# Designing a minibinder against a pentapeptide repeat-containing protein

The target is a pentapeptide repeat-containing protein from *Chitinophaga solisilvae*.

Target sequence: MFSPDESYEHQEFKQLTLDGTIISGCEFFACTFYKCSFKECVFTECMFEKCTFEDCDLSLIQLQRTGLVRVTIKNSKAIGVAWSNAKDAFSVAFHDTRLSFGTFSGKNLKQGIFLQCQADEVDFSDCNLSQSDFRGTDLSAARFVNCDLTQANFVGATRYHLIAAENKLRKAKFSLPEAVSLLYELGIEIAE

Starting minibinder: MKITLTREELDEKLDAWAEEHLDLDDPEGRALVKALRSVVRASRPGEDPHEVFLRKMAEARARQ

Here is the predicted structure of the unmutated complex.
């Protein structure tokens, strides 16, 4: 249990279950969370810097005036999270993590890391995703509208539907076979 | 009303699209355009481009 307004540095927290609790005013620097459950937690006025979450459940957390800087989340679940509500200084790398039904809408995610994730039905609308890395990520029904995807890496990503007229795709990288889906925008209708 | 395009018009649309959005100075980008053009040229009305690609790959493997 985290006391309000406490600071924690270089600590490892294992197998905590804090589902549905309110965590207020806490600062975490270089902390590791391993096999912890924070389902439906409310983080208010918190700061996470250089923290790692591994094998955690962060689904349905609420982020109120909470910062996440140089955070790594791996082998975790974070279903239905509104990352858009985190403080603007946002730097989180996602590895092997389920992000389904979340939103990053309006975030600056330049050089964002989304490696080997399940990002079905994630809303990326209005994001700066230039030079982001989506390698190996499942993007089924993910929304990309008004995004800067310049030089973004989609090699090995699956089930995306990207419309160049709605996004900046210049120099983005793609791999076959999935890249053929880019043809949908061209409206392939051939006269007989 | 949708406008139905000839294969030649689709090739031109693909070329313009690729010039605008892909890195054609990169050999991998040029290879991607070549593969996409093959799909366009083999497509039938309403056919899923992914299925066309798999068909083209199967045909190429059978010729080796």
């Amino acid at each position: 249990m985290f006391s309000p307004d406490e600071s924690y540095e270089h600590q490892e927290f294992k197998q905590l279950t804090l589902d549905g609790t309110i965590i207020s005013g806490c600062e975490f620097f270089a902390c590791t969370f391993y096999k912890c459950s924070f389902k439906e937690c409310v983080f208010t006025e918190c700061m996470f810097e250089k923290c790692t979450f591994e094998d955690c459940d962060l689904s349905l957390i609420q982020l109120q005036r909470t910062g996440l800087v140089r955070v790594t989340i791996k082998n975790s679940k974070a279903i239905g999270v509104a990352w858009s509500n985190a403080k603007d200084a946002f730097s989180v790398a996602f590895h092997d993590t389920r992000l389904s039904f979340g939103t990053f809408s309006g975030k600056n995610l330049k050089q964002g890391i989304f490696l080997q994730c399940q990002a079905d039905e994630v809303d990326f609308s209005d994001c700066n995703l230039s030079q982001s890395d989506f390698r190996g990520t499942d993007l089924s029904a993910a929304r990309f509208v008004n995004c800067d995807l310049t030089q973004a890496n989609f090699v090995g990503a699956t089930r995306y539907h990207l419309i160049a007229a709605e996004n900046k795709l210049r120099k983005a990288k793609f791999s076959l076979p999935e890249a053929v889906s880019l043809l949908y925008e061209l409206g392939i209708e051939i006269a007989e | 009303m949708k406008i139905t395009l000839t294969r030649e018009e689709l090739d031109e649309k693909l070329d313009a699209w690729a010039e605008e959005h892909l890195d054609l100075d990169d050999p991998e980008g040029r290879a991607l355009v070549k593969a996409l053009r093959s799909v366009v040229r083999a497509s039938r009305p309403g056919e899923d481009p992914h299925e066309v690609f798999l068909r083209k790959m199967a045909e190429a493997r059978a010729r080796q």

Every structure and every change in binding described here comes from prediction, not from measurement.

## The binder's N-terminal loop and helix 1

Round 1 puts methionine in place of the binder's Thr4 and glutamine in place of Leu5, and predicted affinity rises. The starting design has no reliable placement on the target. Now Met4 lies against the target's Ala191, while the backbone of Gln5 hydrogen-bonds to the backbone of Glu189 and Ala191. This pairing probably anchors the loop, though the credit cannot be divided between the mutations. The variant becomes the reference, the best design so far, on which the next round builds.

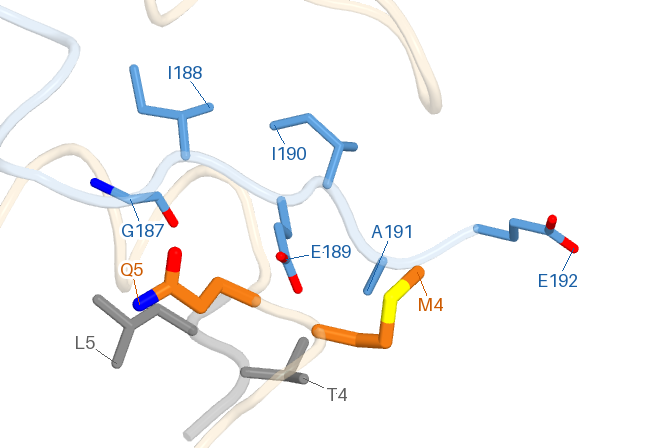
Methionine in place of Thr4 and glutamine in place of Leu5, by target residues Gly187 to Glu192, with old side chains gray, new ones orange and the target's residues blue. These views use one predicted model apiece and draw its polar contacts as dashes; some don't hold up in repeat predictions, and the text doesn't count them.

With leucine in place of Trp17 in round 2, predicted affinity falls. The tryptophan, in helix 1, covers the target's Ala164, Leu182, Glu185 and Leu186 and hydrogen-bonds to Glu185. Leucine reaches only Ala164, and the binder's Lys13 and Leu14 also let go of Leu186. New contacts elsewhere apparently fail to compensate, and the reference stays.

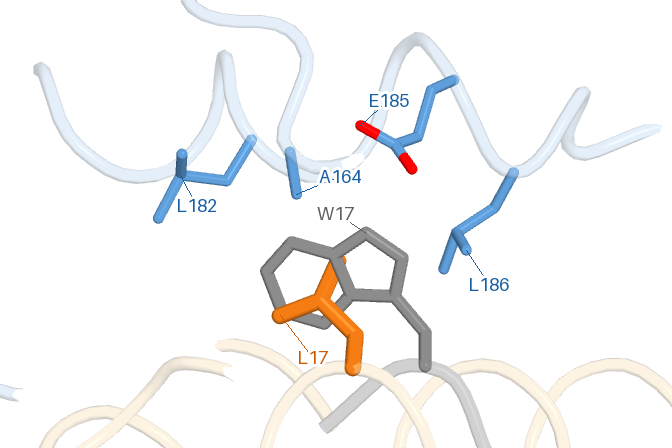
Leucine in place of Trp17, with the target's Ala164, Leu182, Glu185 and Leu186.

## The binder's helices 2 and 3

Round 3 tries valine in place of Pro49, which leaves predicted affinity about level. Proline, in helix 3, already touches the target's Leu183 and Tyr184, and valine adds Val180. Both seem adequate for this hydrophobic patch, and the mutation is not kept.

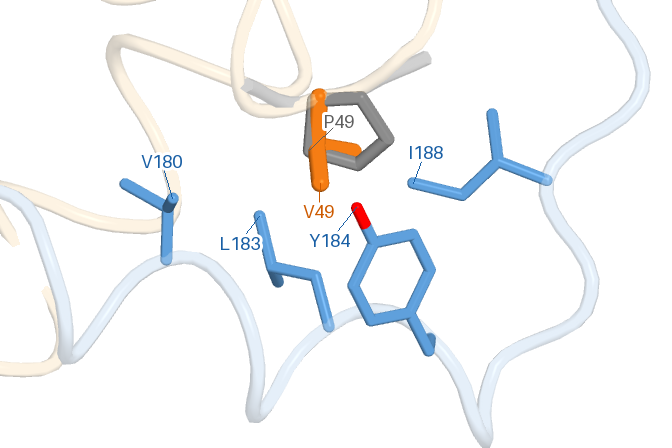
Valine in place of Pro49, with the target's Val180, Leu183, Tyr184 and Ile188.

Aspartate in place of Glu28, in round 4, makes little difference to predicted affinity. The glutamate in helix 2 forms a salt bridge with the target's Lys173, whereas the shorter aspartate finds no lasting partner. The bridge seems to contribute little, as is common when water competes for both charges. The reference is unchanged.

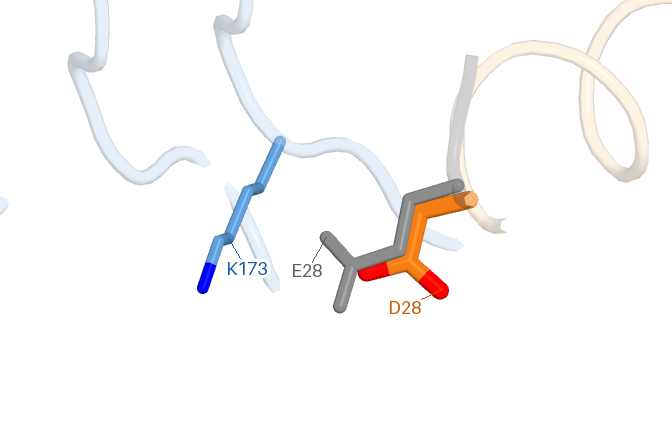
Aspartate in place of Glu28, with the target's Lys173.

## The end of helix 1 and the binder's loops

Round 5 combines valine in place of His21 with valine in place of Pro49. Predicted affinity rises, and both mutations enter the reference. Histidine touches the target's Ala164, but Val21 settles against Leu169 and Phe174 and forms backbone hydrogen bonds with Lys171 and Ala172. Val49 again adds the target's Val180. Elsewhere, the binder's Leu32 gains Leu176 and Ala179, while its Trp17 stops packing against Ala164 and Glu185. Since Val49 alone was neutral, Val21 is the likely driver, although the two may cooperate.

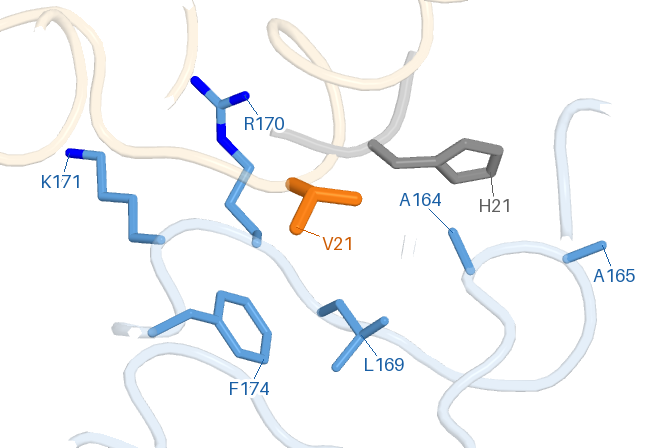
Valine in place of His21, with target residues including Ala164, Leu169, Lys171 and Phe174.

In round 6, valine in place of Leu10 and serine in place of Leu22 send predicted affinity sharply down, and the binder can no longer be placed with confidence. In the reference, Leu10 rests on the target's Ile188 and Leu22 on its Phe174. Valine is shorter and serine is small and polar, so either could uncover a hydrophobic contact. Neither is kept.

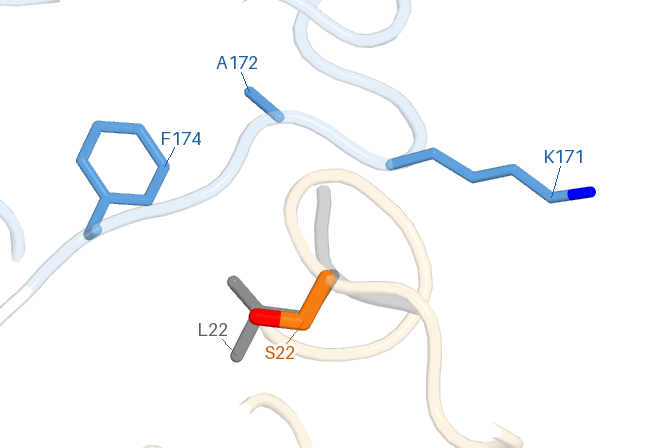
Serine in place of Leu22, with the target's Lys171, Ala172 and Phe174.

Predicted affinity falls in round 7, with lysine in place of Arg44. Both side chains are positive and only graze the target's Ile190, so the local contacts do not explain the result. Farther away, the binder's Trp17 loses its hydrogen bond to Glu185, and Val21 parts from Phe174. Arginine stays.

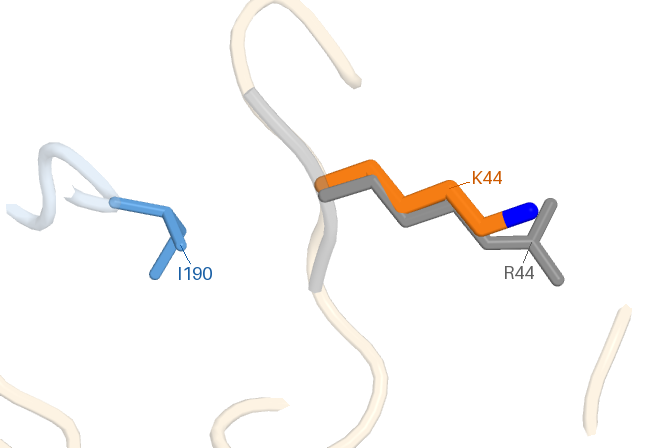
Lysine in place of Arg44, with the target's Ile190.

Round 8 puts tryptophan in place of Gln5 and lysine in place of Asp48. Predicted affinity falls steeply, and no dependable binding mode remains. The side chain of Gln5 hydrogen-bonds to the target's backbone at Leu186, Gly187 and Glu189, a network that a bulky indole is unlikely to reproduce. Asp48 touches and hydrogen-bonds to the target's Tyr184, and lysine reverses its charge. Either loss could be responsible, and both mutations are dropped.

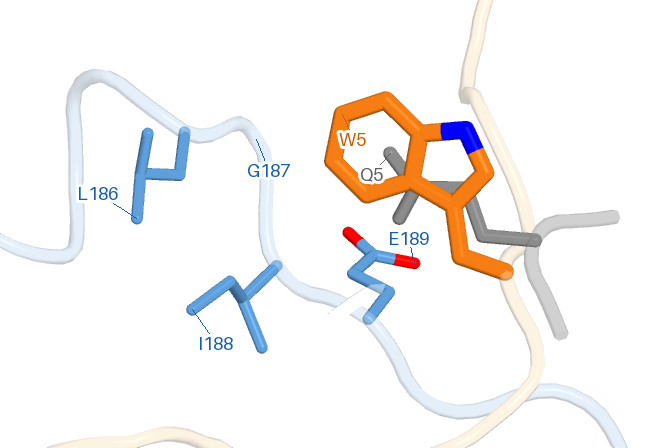
Tryptophan in place of Gln5, with the target's Leu186, Gly187, Ile188 and Glu189.

With lysine in place of Val21 and glutamine in place of Leu32, round 9 brings a large fall in predicted affinity and leaves the binder's position uncertain. Val21 contacts the target's Leu169 and Phe174, and Leu32 contacts Phe174, Leu176 and Ala179. Burying charged or polar groups against such residues would cost them their hydration for little return, a plausible reason for the fall. The reference stands.

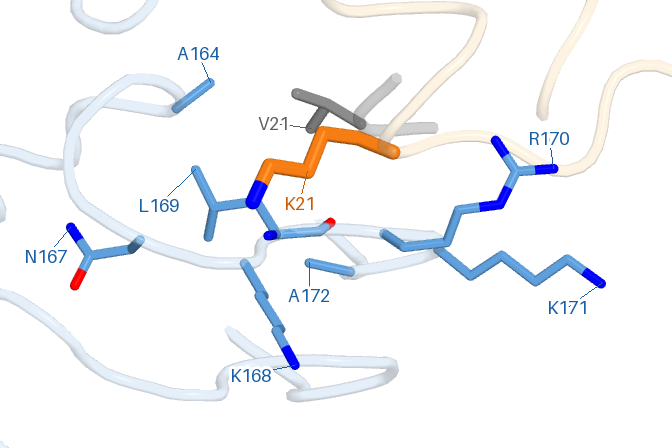
Lysine in place of Val21, laid onto the earlier design's pose, with the target's Ala164 and Asn167 to Ala172.

## The surface around the target's Leu176

Round 10 tests methionine in place of Leu32, and predicted affinity falls. Methionine keeps the contacts with the target's Phe174, Leu176 and Ala179 and adds Ser175, while the binder's Asp48 stops packing against Tyr184. The branched, less flexible leucine may simply fit better, and it is retained. Touching more of the target is no guarantee of improvement.

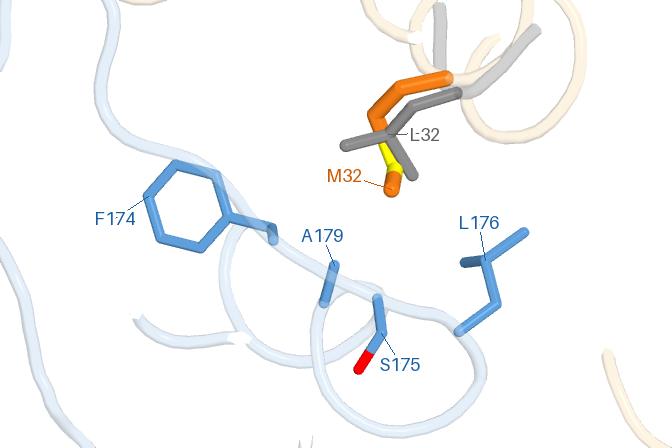
Methionine in place of Leu32, with the target's Phe174, Ser175, Leu176 and Ala179.

Glutamate in place of Met4 and leucine in place of Phe53 lower predicted affinity in round 11. Met4 spans the target's Glu189, Ile190 and Ala191, whereas glutamate keeps only Ala191 and may be repelled by Glu189. Leu53 meets the same target residues as phenylalanine, Leu176, Pro177 and Val180, with a smaller side chain. The binder's Val21 also loses Phe174, and Asp48 its packing against Tyr184. The two effects cannot be separated, and neither mutation is kept.

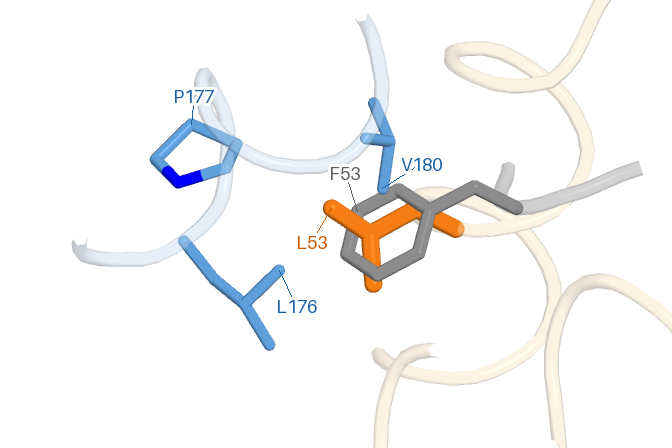
Leucine in place of Phe53, with the target's Leu176, Pro177 and Val180.

## Helix 1 against the target's Leu182 and Leu186

Round 12 returns to leucine in place of Trp17. Predicted affinity rises sharply, and this variant becomes the reference. Leucine keeps tryptophan's contacts with the target's Leu182 and Leu186, giving up the hydrogen bond to Glu185, and the binder's Leu14 loses Leu186.

In round 2 the same mutation reached only Ala164. The reference has since gained Val21 and Val49, which may seat helix 1 so that a compact side chain fits against the target's leucines better than a large ring. A mutation's effect depends on the design that receives it.

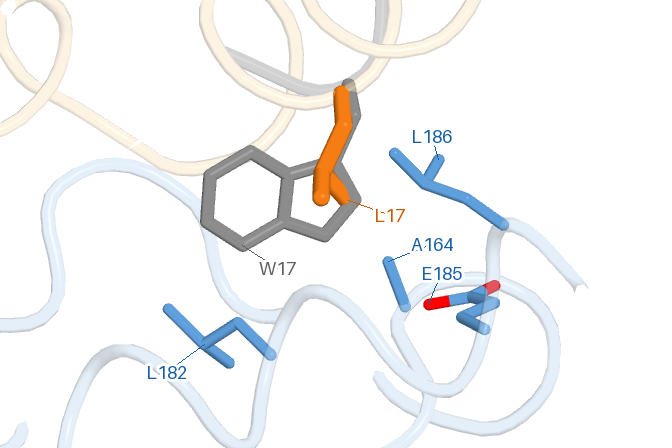
Leucine in place of Trp17, with the target's Ala164, Leu182, Glu185 and Leu186.

In round 13, phenylalanine in place of Leu17 causes a steep fall in predicted affinity. The ring keeps the target's Leu182 and Leu186 and adds Ala164, and the binder's Val40 gains Ile188. However, Met4 loses the target's Glu189 and Ala191, and Gln5 loses its hydrogen bond to Leu186. The extra bulk may shift the binder enough to loosen its N-terminal anchor. Leucine stays.

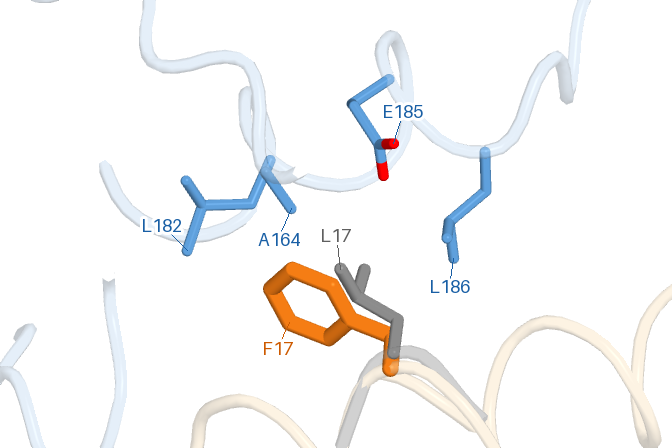
Phenylalanine in place of Leu17, with the target's Ala164, Leu182, Glu185 and Leu186.

## The target's Val180, Leu183 and Tyr184

Round 14 pairs isoleucine in place of Leu36 with phenylalanine in place of Val49. Predicted affinity falls a long way, with no trustworthy pose. Both original residues contact the target's Val180 and Leu183, and Val49 also meets Tyr184. Isoleucine branches closer to the backbone than leucine, and phenylalanine is much larger than valine, so either might disturb a close fit. The reference holds.

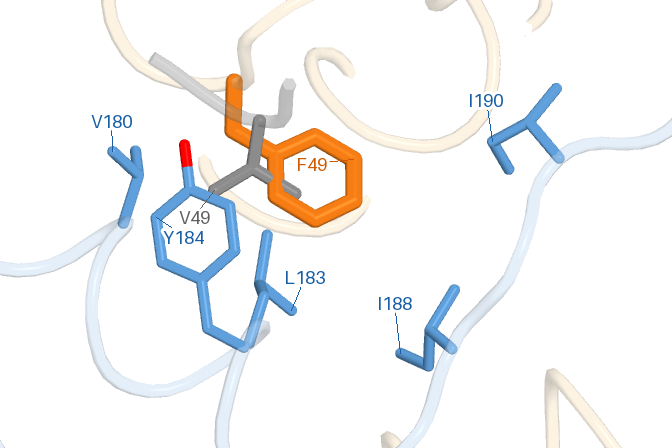
Phenylalanine in place of Val49, with the target's Val180, Leu183, Tyr184, Ile188 and Ile190.

Asparagine in place of Pro45 and isoleucine in place of Val49, in round 15, also lower predicted affinity greatly and leave the complex unresolved. Pro45 lies against the target's Ile190 and Glu192, and asparagine would make that loop more flexible and polar. Isoleucine could crowd the site by the target's Leu183 and Tyr184, although it is not tested alone. Both are discarded.

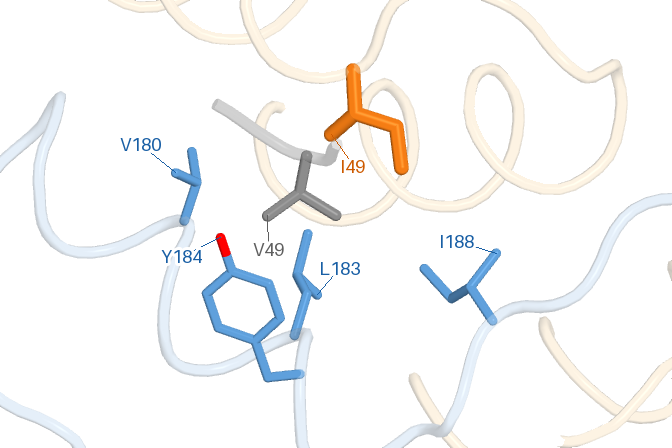
Isoleucine in place of Val49, laid onto the earlier design's pose, with the target's Val180, Leu183, Tyr184 and Ile188.

## The target's loop from Leu169 to Phe174

Round 16 puts isoleucine in place of Val21 and phenylalanine in place of Arg44. The fall in predicted affinity is large, and the binder has no clear placement. Val21 fits against the target's Leu169 and Phe174 while pairing with the backbone of Lys171, so even one more carbon might interfere. Arg44 only brushes the target's Ile190, but replacing it was costly in round 7, so it cannot be ruled out. Neither mutation is kept.

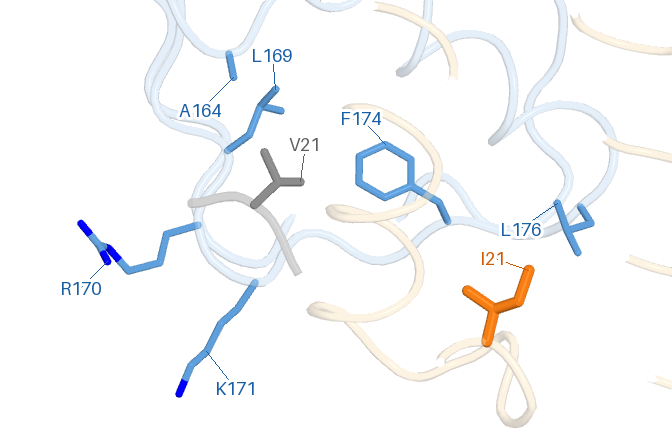
Isoleucine in place of Val21, laid onto the earlier design's pose, with target residues including Leu169, Lys171 and Phe174.

With lysine in place of Met4 and asparagine in place of Val21, predicted affinity falls heavily in round 17. Lys4 keeps the target's Ala191 but loses Glu189, despite their opposite charges. Asn21 keeps Leu169 and the backbone bond to Lys171 but loses Phe174, and the binder's Leu17 slips from Leu182 to Glu185. Weaker hydrophobic packing is the likely cause, and the reference is unchanged.

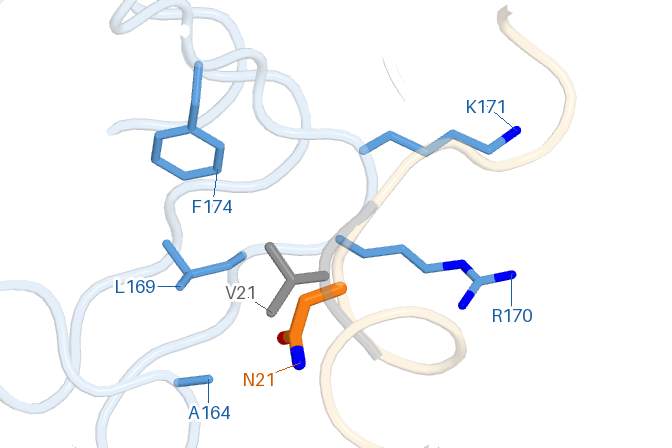
Asparagine in place of Val21, with the target's Ala164, Leu169, Arg170, Lys171 and Phe174.

## Helices 2 and 3 around the target's Val180

Round 18 brings phenylalanine in place of Leu36 and valine in place of Phe53, and predicted affinity falls sharply. Phe36 adds the target's Ala179 to Val180 and Leu183. Val53 keeps Val180 but trades Leu176 and Pro177 for Leu183 and Tyr184. The binder's Leu17 loses Leu182 and its Leu32 loses Ala179, despite some gains near the N-terminus. Moving bulk from one helix to the other appears to reseat the binder, and the pair is not kept.

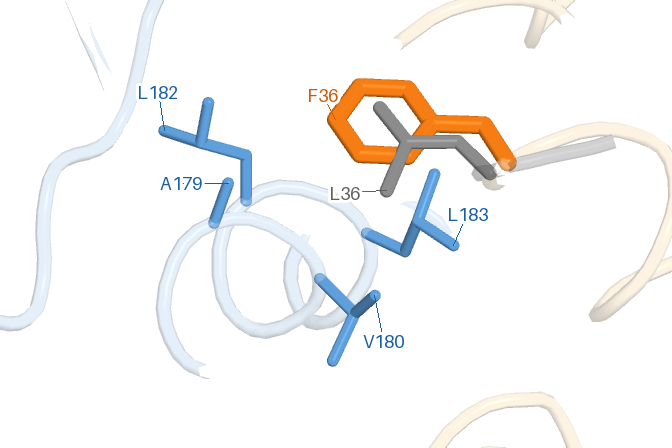
Phenylalanine in place of Leu36, with the target's Ala179, Val180, Leu182 and Leu183.

## What the target wants from a binder

The best design is that of round 12, carrying Met4, Gln5, Leu17, Val21 and Val49. Its interface is modelled with confidence, and its predicted affinity is far above that of the start.

Final minibinder: MKIMQTREELDEKLDALAEEVLDLDDPEGRALVKALRSVVRASRPGEDVHEVFLRKMAEARARQ

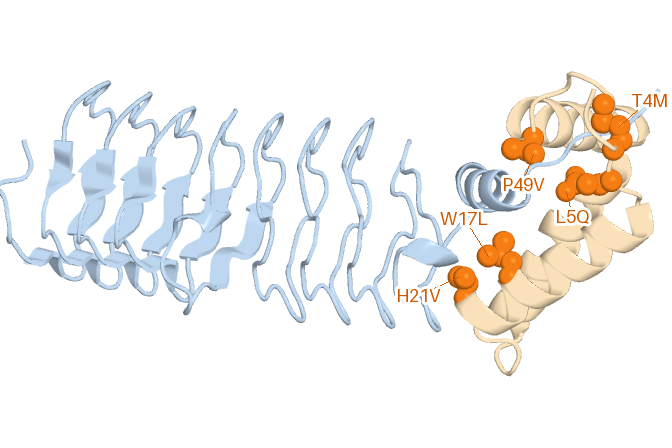
The whole final complex, with the target pale blue, the binder pale orange and the side chains that differ from the start as orange spheres.

The predictions favor closely fitted hydrophobic side chains along the target's helix from Pro177 to Leu186. The binder's Leu17 covers Leu182 and Leu186, Leu32 covers Phe174, Leu176 and Ala179, and Phe53 covers Leu176, Pro177 and Val180. Its Leu36 and compact Val49 share Val180 and Leu183, and Asp48 adds a hydrogen bond to Tyr184.

On either side, they favor backbone pairing with the target's loops, supported by nonpolar packing. The binder's Val21 pairs with Lys171 and, with Leu22, covers Phe174. Its Gln5 hydrogen-bonds to the target's backbone from Leu186 to Glu189, while Met4, Leu10 and Pro45 cover the stretch from Ile188 to Glu192.

The predictions argue against an aromatic ring at binder position 17 once Val21 and Val49 are present, against methionine at 32 and against lysine at 44. On evidence from paired mutations only, they also disfavor charge at 4, polar residues at 21, 22 and 32, extra bulk at 5, 21, 36 and 49, and smaller side chains at 10 and 53. Throughout, they favor a snug fit over an added contact.